# Nanobody binding to a DUF1553 domain-containing protein

A phenylalanine on a helix marked this site on the DUF1553 domain-containing protein from Cystobacter fuscus: in the starting model, the nanobody's CDR1 and CDR2 loops met over its ring. All structures and binding outcomes here came from computation, not experiment.

Target sequence: MVVYEPLKTTGATTPNVIDRMALAACARRVSLDVTTPGEALLFKRLELDAQGRLAHREGAPVRDAITSLYQRALLRNPTPTEVDTLSQLSTRMESMGSQTPGRDWMTLACFTVLSSAESVFF

Starting nanobody: QVQLVESGGGLVQPRGSLRLSCAASGFDGKILGMSWYRQAPGKEREMVSTIYFYMDETNYSDSVKGRFTISRDNAKNTVYLHMNSLKPEDTAVYYCNAFSLPDDPWGQGTQVTVSS

Backbone model:
Amino acid sequence: MVVYEPLKTTGATTPNVIDRMALAACARRVSLDVTTPGEALLFKRLELDAQGRLAHREGAPVRDAITSLYQRALLRNPTPTEVDTLSQLSTRMESMGSQTPGRDWMTLACFTVLSSAESVFF
Amino acid sequence: QVQLVESGGGLVQPRGSLRLSCAASGFDGKILGMSWYRQAPGKEREMVSTIYFYMDETNYSDSVKGRFTISRDNAKNTVYLHMNSLKPEDTAVYYCNAFSLPDDPWGQGTQVTVSS
Repeated sequence: MVVYEPLKTTGATTPNVIDRMALAACARRVSLDVTTPGEALLFKRLELDAQGRLAHREGAPVRDAITSLYQRALLRNPTPTEVDTLSQLSTRMESMGSQTPGRDWMTLACFTVLSSAESVFF
Repeated sequence: QVQLVESGGGLVQPRGSLRLSCAASGFDGKILGMSWYRQAPGKEREMVSTIYFYMDETNYSDSVKGRFTISRDNAKNTVYLHMNSLKPEDTAVYYCNAFSLPDDPWGQGTQVTVSS
């Protein structure tokens, strides 16, 4: 006889679900923006060099992508400190040995904003 | 505050193996990944390996690729560096570094010495 019980999820509550959903949404959005540039929403102006690094990582395209992330996910503009923090992330990805630092940046920047306590999508 | 405690360093013979551990505690946010760096006498600190917590990605420097493996134990907030086929040039102080925003805290370092 197969025993059936309704089980409560232990240790896998709301924070883990939110993180997993945010990561999935970000991975899908990055994939779409990279593979279909004409329909890109968040990262449409970003250019990658031959090593997969963000071109002009201190320029307007990166700042605009960060602003769009905050506006769409948090319904506000980022502070200057928030812009600086996420902008500096790209250099960190390169130093950590990433083979795809620009794409990794897009994913982690999106994840950082979308998984925050302020996010209205969750 | 995130605190990192390294352990597992020591003296080992060439072609030997060693496992370093880095335990993270005191976090009040997300740790996005962890890296091992090393600094040999007279050399600059260099990246050895990185594991990202929210992406399926690990990275290795060319000098250790195929010999070292980074892994994670989520239940203990611990990252390991499994070092195999050790060489004298692997002698260094090994540091772990957490990738969290806005801070990138470092551990105190653990000495690895490869000599016969």

Numbering ran sequentially along each chain, not by an antibody scheme. That phenylalanine, target Phe111, lay near target Asp19 and Leu23, while CDR3 covered a helical stretch from target Thr85 to Met93 and the adjoining Met96. Each design was made from, and compared with, the best so far, called the baseline.

## CDR1 and CDR2 over the helical face

Leu32→Thr, Met55→Gly and Glu57→Gly together gave a much lower predicted affinity. Binder Leu32 had rested on target Phe111, binder Met55 on target Asp104, Thr107 and Leu108, and binder Glu57 near the like charge of target Asp104. The variant could not be placed reliably. Lost hydrophobic surface and a looser loop were plausible causes, but no single edit could be blamed.

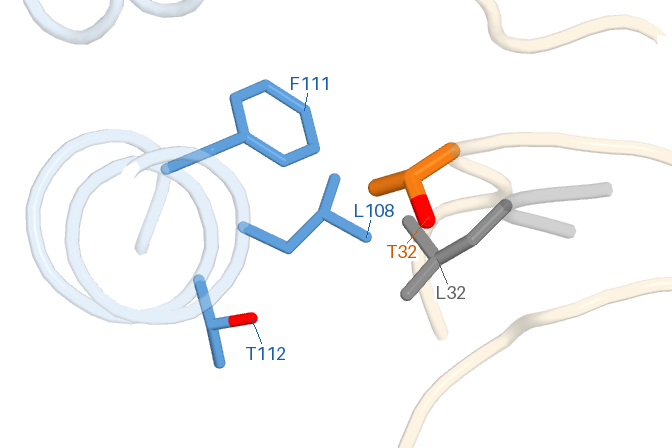
Leu32→Thr, with the old side chain in gray, the new one in orange, and target Leu108, Phe111 and Thr112 in blue. Only one of the repeated predictions is pictured each time, with dashes for its possible hydrogen bonds; only those that persist from model to model count as bonds in the text.

## CDR3 and the Phe111 patch

Ser100→Ala left predicted affinity about the same and was not kept. Neither side chain at this CDR3 position made a consistent contact with the target.

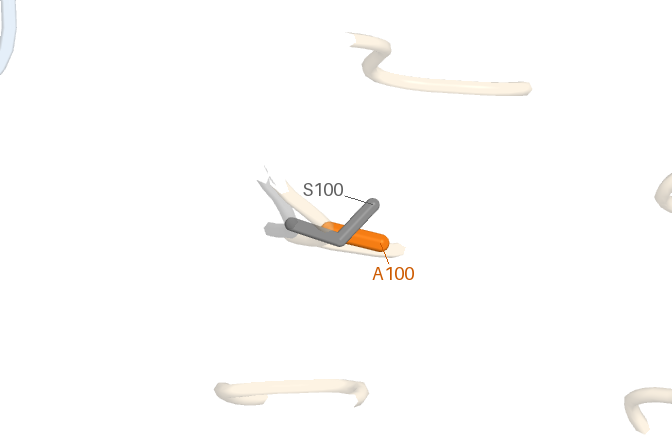
Ser100→Ala, with no target residue close enough to be drawn.

With Tyr54→Gly, in CDR2, predicted affinity decreased sharply. The tyrosine had lain against target Leu23 and Phe111. Glycine offered no side chain to cover that hydrophobic patch, which may explain why no dependable binding mode emerged.

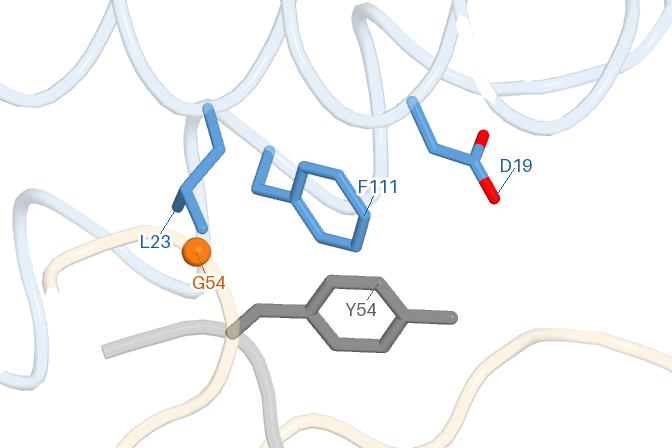
Tyr54→Gly beside target Asp19, Leu23 and Phe111.

A design combining Ser35→Thr, Glu57→Asp and Leu101→Pro was computed to be roughly neutral, so the baseline stood. Binder position 35 still only grazed target Met96, and the shorter acid at 57 no longer approached target Asp104. Binder Pro101 kept target Leu89 but lost Thr85 and Thr112. The nanobody shifted, and its Asn59 gained a hydrogen bond to the target Met96 backbone. Gains and losses may have cancelled.

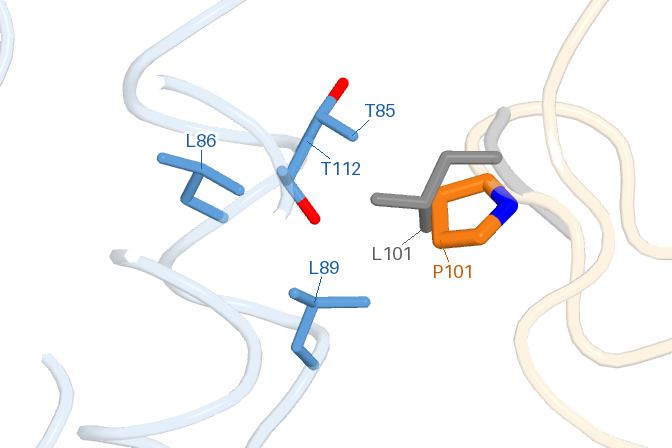
Leu101→Pro with target Thr85, Leu86, Leu89 and Thr112.

## The Asp19 edge

Lys30→Pro, in CDR1, was computed to be highly unfavorable. The lysine had formed a salt bridge with target Asp19, leaned on Phe111 and hydrogen-bonded to the Ser115 backbone. The variant's placement was uncertain, but proline could supply neither the charge nor the hydrogen-bond donor.

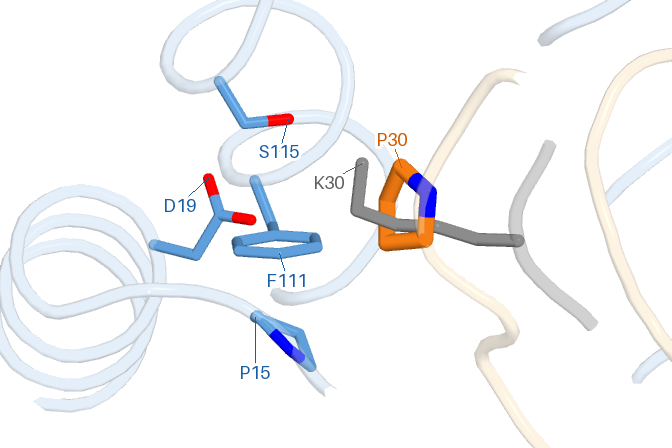
Lys30→Pro near target Pro15, Asp19, Phe111 and Ser115.

Predicted affinity was far lower with Tyr54→Lys, and no convincing complex formed. Although target Asp19 lay nearby, a flexible, charged chain was apparently a poor substitute for a ring against target Leu23 and Phe111.

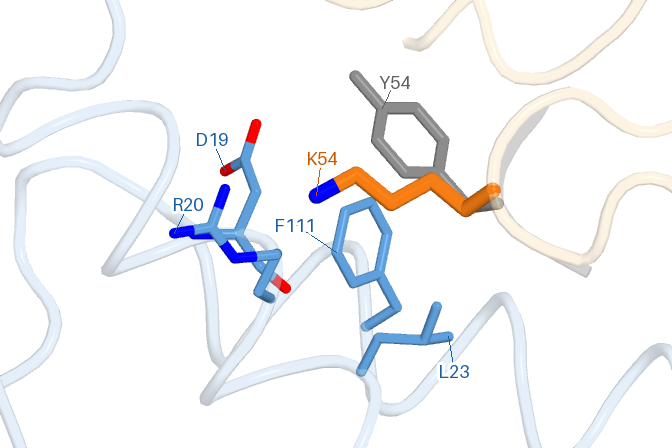
Tyr54→Lys laid onto the earlier design's pose, with target Asp19, Arg20, Leu23 and Phe111.

## Either side of target Leu108

Phe99→Tyr decreased predicted affinity. This CDR3 ring had nestled among target Leu89, Arg92, Met93, Met96 and Leu108. An added hydroxyl may have been hard to accommodate in such largely nonpolar surroundings, though there was no reliable model of the variant to confirm it.

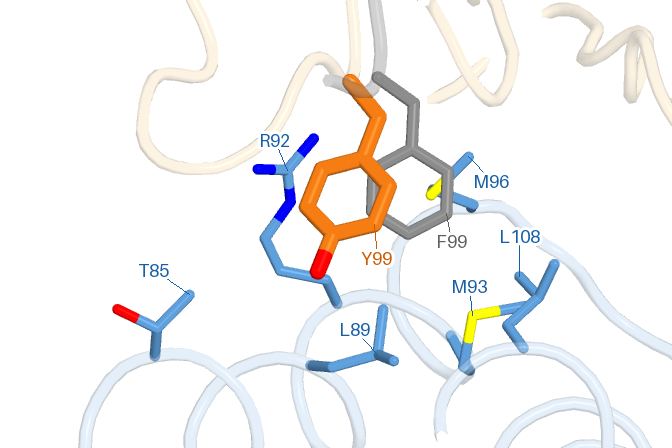
Phe99→Tyr among target Leu89, Arg92, Met93, Met96 and Leu108.

Met55→Leu increased predicted affinity and became the baseline. Leucine met the same target residues as methionine, Asp104, Thr107 and Leu108, so the contacts alone did not explain the gain. A branched, less flexible chain may have been easier to order there.

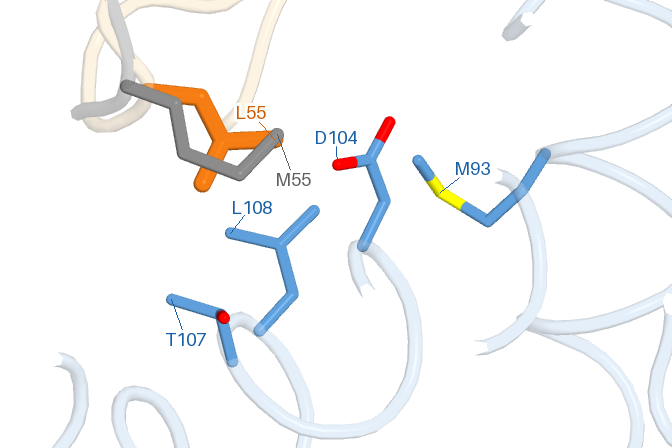
Met55→Leu against target Met93, Asp104, Thr107 and Leu108.

## The aromatic residues of CDR2

On the Leu55 baseline, Tyr54→Arg gave a much lower predicted affinity. Arginine kept contact with target Phe111 and formed a salt bridge with Asp19, but lost Leu23. The new charge pair apparently could not repay the loss of aromatic packing.

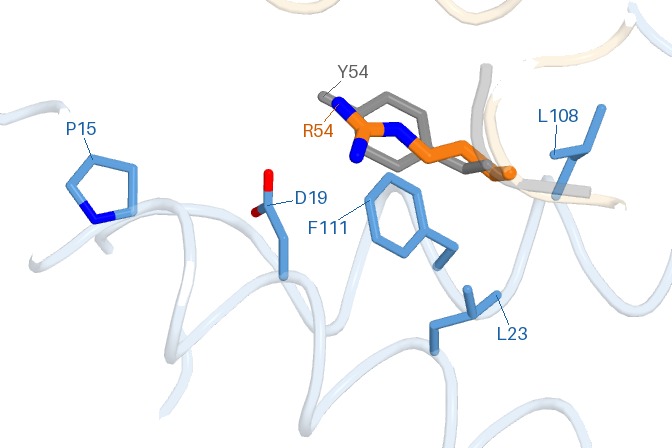
Tyr54→Arg with target Asp19, Leu23 and Phe111.

Together, Tyr52→Leu, Asn59→Arg and Phe99→Tyr were computed to be unfavorable. Binder Leu52 held target Met96 but lost Met93, while binder Arg59 reached beyond target Gly97 to Ser98 and Gln99. Binder Tyr99 retained only target Arg92 and Met96. The nanobody moved, and its Thr50 lost a hydrogen bond to the target Met96 backbone. Thinner hydrophobic packing was a likely cost of the combination.

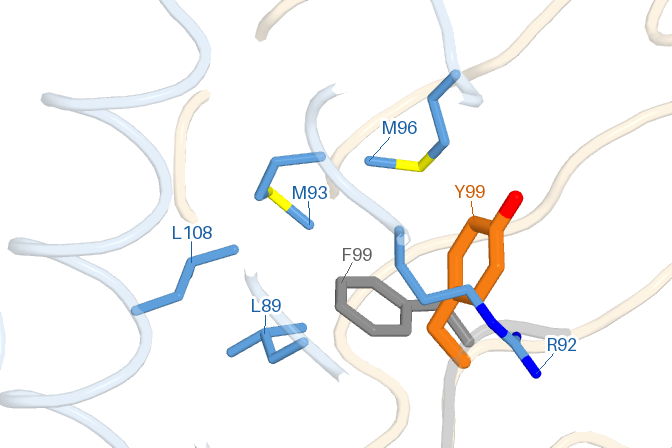
Phe99→Tyr with target Leu89, Arg92, Met93, Met96 and Leu108.

Predicted affinity decreased with Phe53→Leu. Neither residue touched the target consistently, so the effect was probably indirect, perhaps through the shape of CDR2. Binder Tyr52 gained target Ser98, but binder Met47 lost target Met96 and binder Phe99 lost target Leu108.

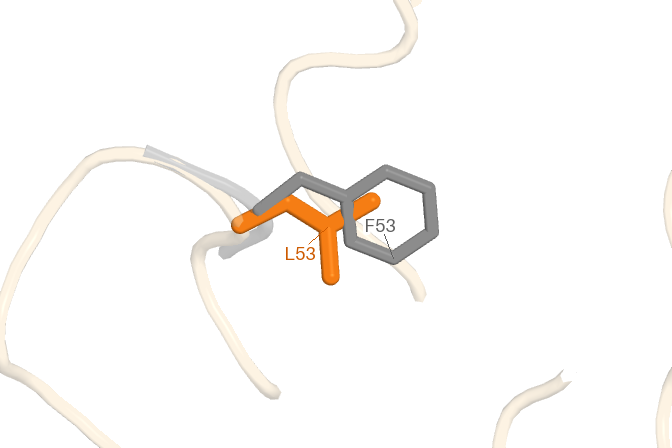
Phe53→Leu, with no target residue near enough to appear.

## Around target Phe111

Lys30→Pro, now on the Leu55 baseline, made predicted affinity far lower. Proline merely brushed target Asp19 and Phe111, where lysine had made a salt bridge and a packing contact, and binder Phe99 came away from target Leu108. Lost charge, shorter reach and a constrained backbone could all have contributed.

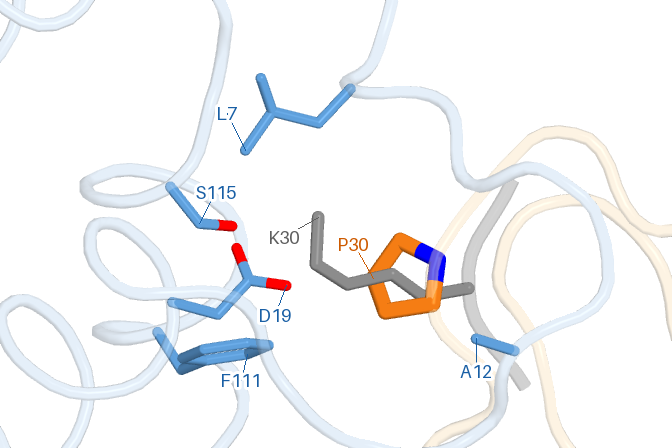
Lys30→Pro near target Asp19, Phe111 and Ser115.

Tyr54→Leu was computed to be strongly unfavorable, and its binding mode was unresolved. Hydrophobicity alone thus seemed insufficient against target Leu23 and Phe111. Taken with the glycine, lysine and arginine designs, this suggested a need for tyrosine's broad, flat shape.

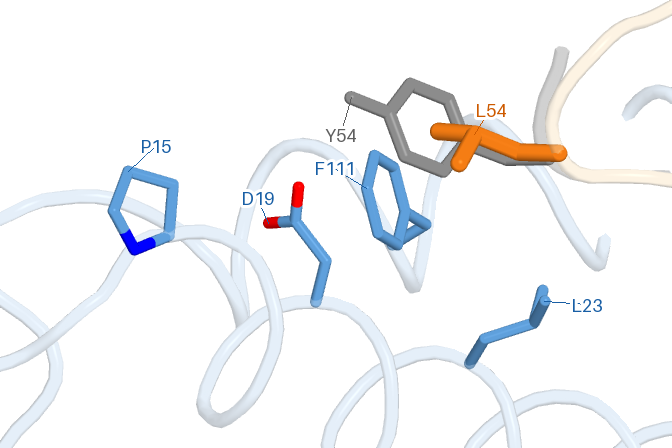
Tyr54→Leu beside target Pro15, Asp19, Leu23 and Phe111.

## Between target Met96 and Leu108

Predicted affinity was higher with Gly33→Ile, which joined Leu55 in the baseline. Glycine had made no lasting contact, whereas isoleucine reached from CDR1 to target Leu89, Met96 and Leu108, probably filling vacant hydrophobic space.

The nanobody also settled differently. Its Lys30, Phe99 and Leu101 gained packing against target Asp19, Thr85 and Glu82, respectively. Binder Tyr54 left target Leu23, binder Phe99 left target Arg92, and binder Thr50 lost its hydrogen bond to target Met96.

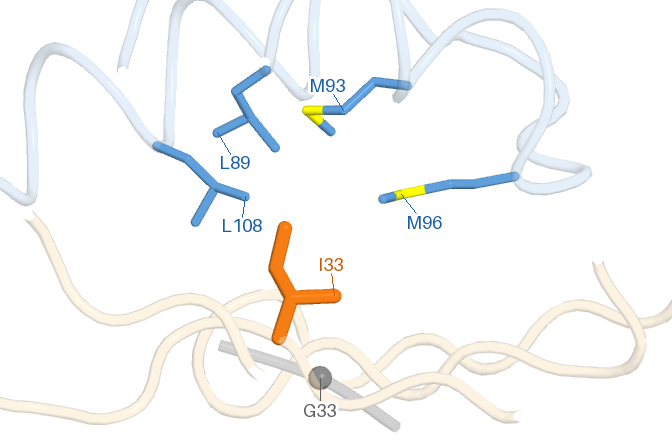
Gly33→Ile among target Leu89, Met93, Met96 and Leu108.

## CDR2 beside target Asp104

Glu57→Ala lowered predicted affinity. It removed a like charge near target Asp104, but also the hydrogen bond that glutamate made to target Ser98 in this baseline. That bond may have mattered more than the repulsion, even though binder Thr50 regained its bond to the target Met96 backbone.

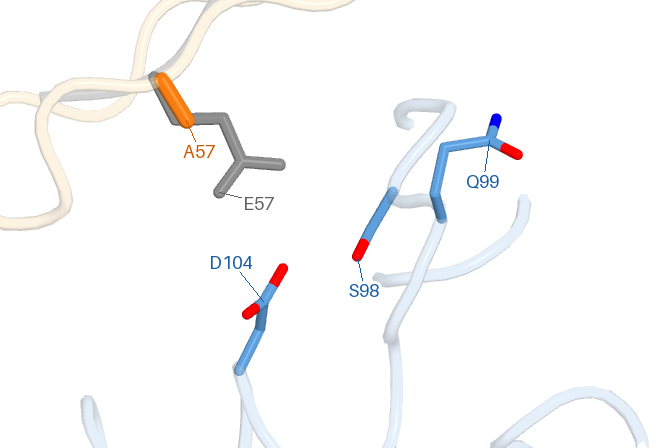
Glu57→Ala near target Ser98, Gln99 and Asp104.

The Leu55→Asp design was computed to be unfavorable. Aspartate gave up the packing against target Asp104, Thr107 and Leu108 and only skimmed Leu23. Binder Leu32 gained target Leu108 and Thr112, binder Tyr54 regained target Leu23, and binder Glu57 moved clear of target Asp104, yet these did not compensate. A short acid probably suited neither the nonpolar surface nor its acidic neighbor.

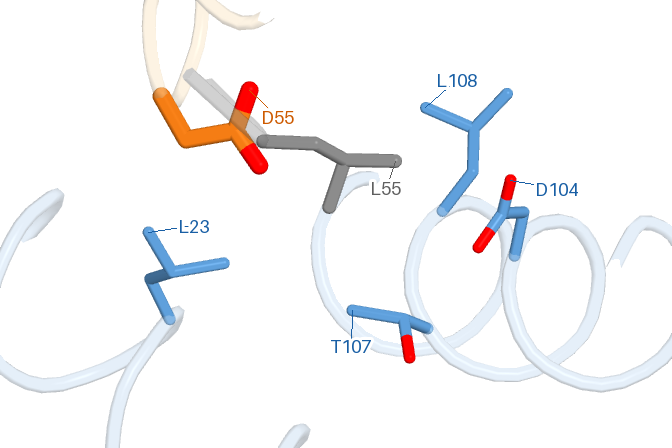
Leu55→Asp with target Leu23, Asp104, Thr107 and Leu108.

## The hydrophobic center and its rims

With Ile33→His, Thr50→Gln and Leu101→Ile, predicted affinity decreased steeply. Binder Ile33 and Thr50 had both lain against target Met96, Ile33 also against target Leu89 and Leu108, and binder Leu101 against target Glu82, Thr85, Leu86 and Thr112. No trustworthy arrangement was found. More polar groups in the center may have been responsible, but the edits were not separated.

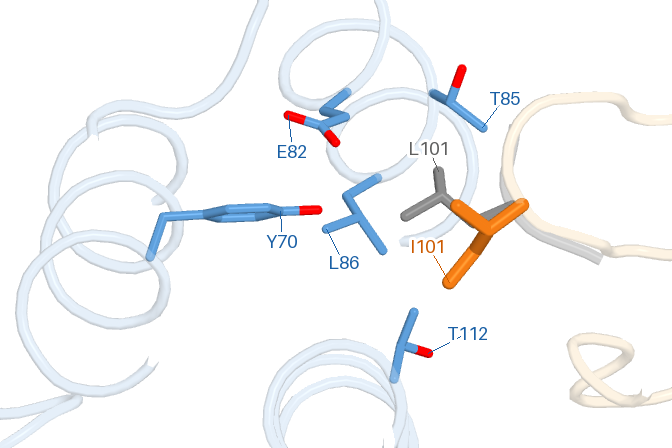
Leu101→Ile laid onto the earlier design's pose, with target Tyr70, Glu82, Thr85, Leu86 and Thr112.

With Leu32→Tyr, Leu55→Trp and binder Asp104→Glu, predicted affinity increased, and all three entered the baseline. Binder Tyr32 spread from target Phe111 to Leu108 and Thr112. Binder Trp55 kept target Thr107 and Leu108, left Asp104, and reached Tyr4 and Leu23. Binder Glu104 preserved the salt bridge to target Arg92.

Elsewhere, binder Glu57 gained target Val2 and binder Phe99 gained target Leu108, while binder Lys30 lost packing against target Asp19 and Phe111 and binder Leu101 lost target Glu82. Wider aromatic coverage was a plausible explanation, though no edit was tested alone.

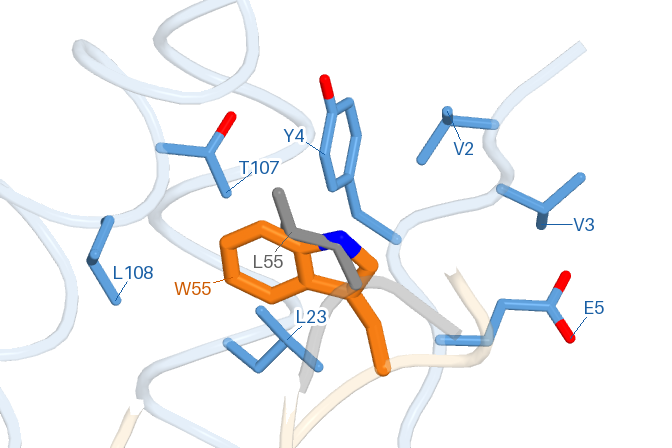
Leu55→Trp with target Val2, Tyr4, Leu23, Thr107 and Leu108.

On this baseline, Phe99→Tyr left predicted affinity essentially unchanged and was not adopted. Tyrosine kept target Leu89 but lost Thr85 and Leu108. Binder Lys30 regained target Phe111 while losing its bond to Ser115, and binder Met47 gained target Ser95. The baseline ring no longer lay against target Met93 and Met96, which may explain why a hydroxyl was tolerated better than before.

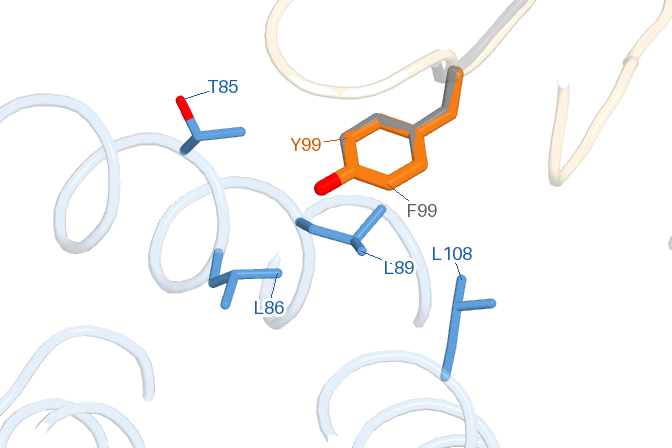
Phe99→Tyr beside target Thr85, Leu86, Leu89 and Leu108.

## The interface as a whole

The best design carried Leu32→Tyr, Gly33→Ile, Met55→Trp and Asp104→Glu. Its predicted affinity was far higher than the starting nanobody's, and its interface was modelled with confidence.

Final nanobody: QVQLVESGGGLVQPRGSLRLSCAASGFDGKIYIMSWYRQAPGKEREMVSTIYFYWDETNYSDSVKGRFTISRDNAKNTVYLHMNSLKPEDTAVYYCNAFSLPDEPWGQGTQVTVSS

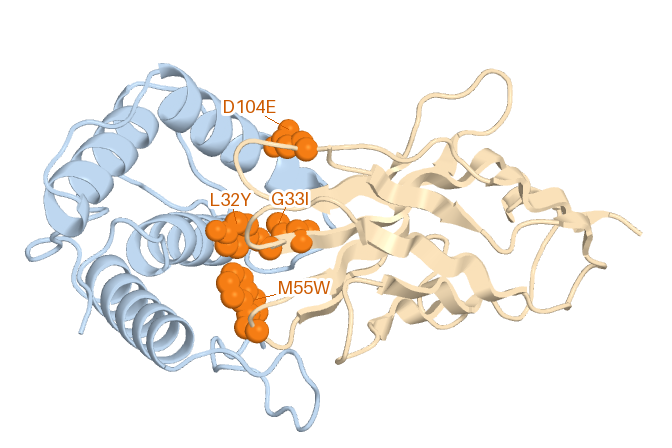
The final complex, with the target in pale blue, the binder in pale orange and the side chains that differ from the start as orange spheres.

The predictions favored broad hydrophobic coverage of target Leu23, Leu89, Met96, Leu108 and Phe111. On the binder, that meant isoleucine at 33, tyrosine at 54 and a bulky nonpolar residue at 55, either leucine or, alongside Tyr32 and Glu104, tryptophan. Phenylalanine was the safer choice at 99, and Phe53 appeared to help indirectly.

Around that center, they favored binder Lys30 paired with target Asp19 and binder Glu57 bonded to target Ser98. An acid at binder 104 paired with target Arg92, though its removal was never tested. The predictions disfavored proline at binder 30, aspartate at 55, alanine at 57 and every replacement tried for Tyr54, even the one that added a salt bridge.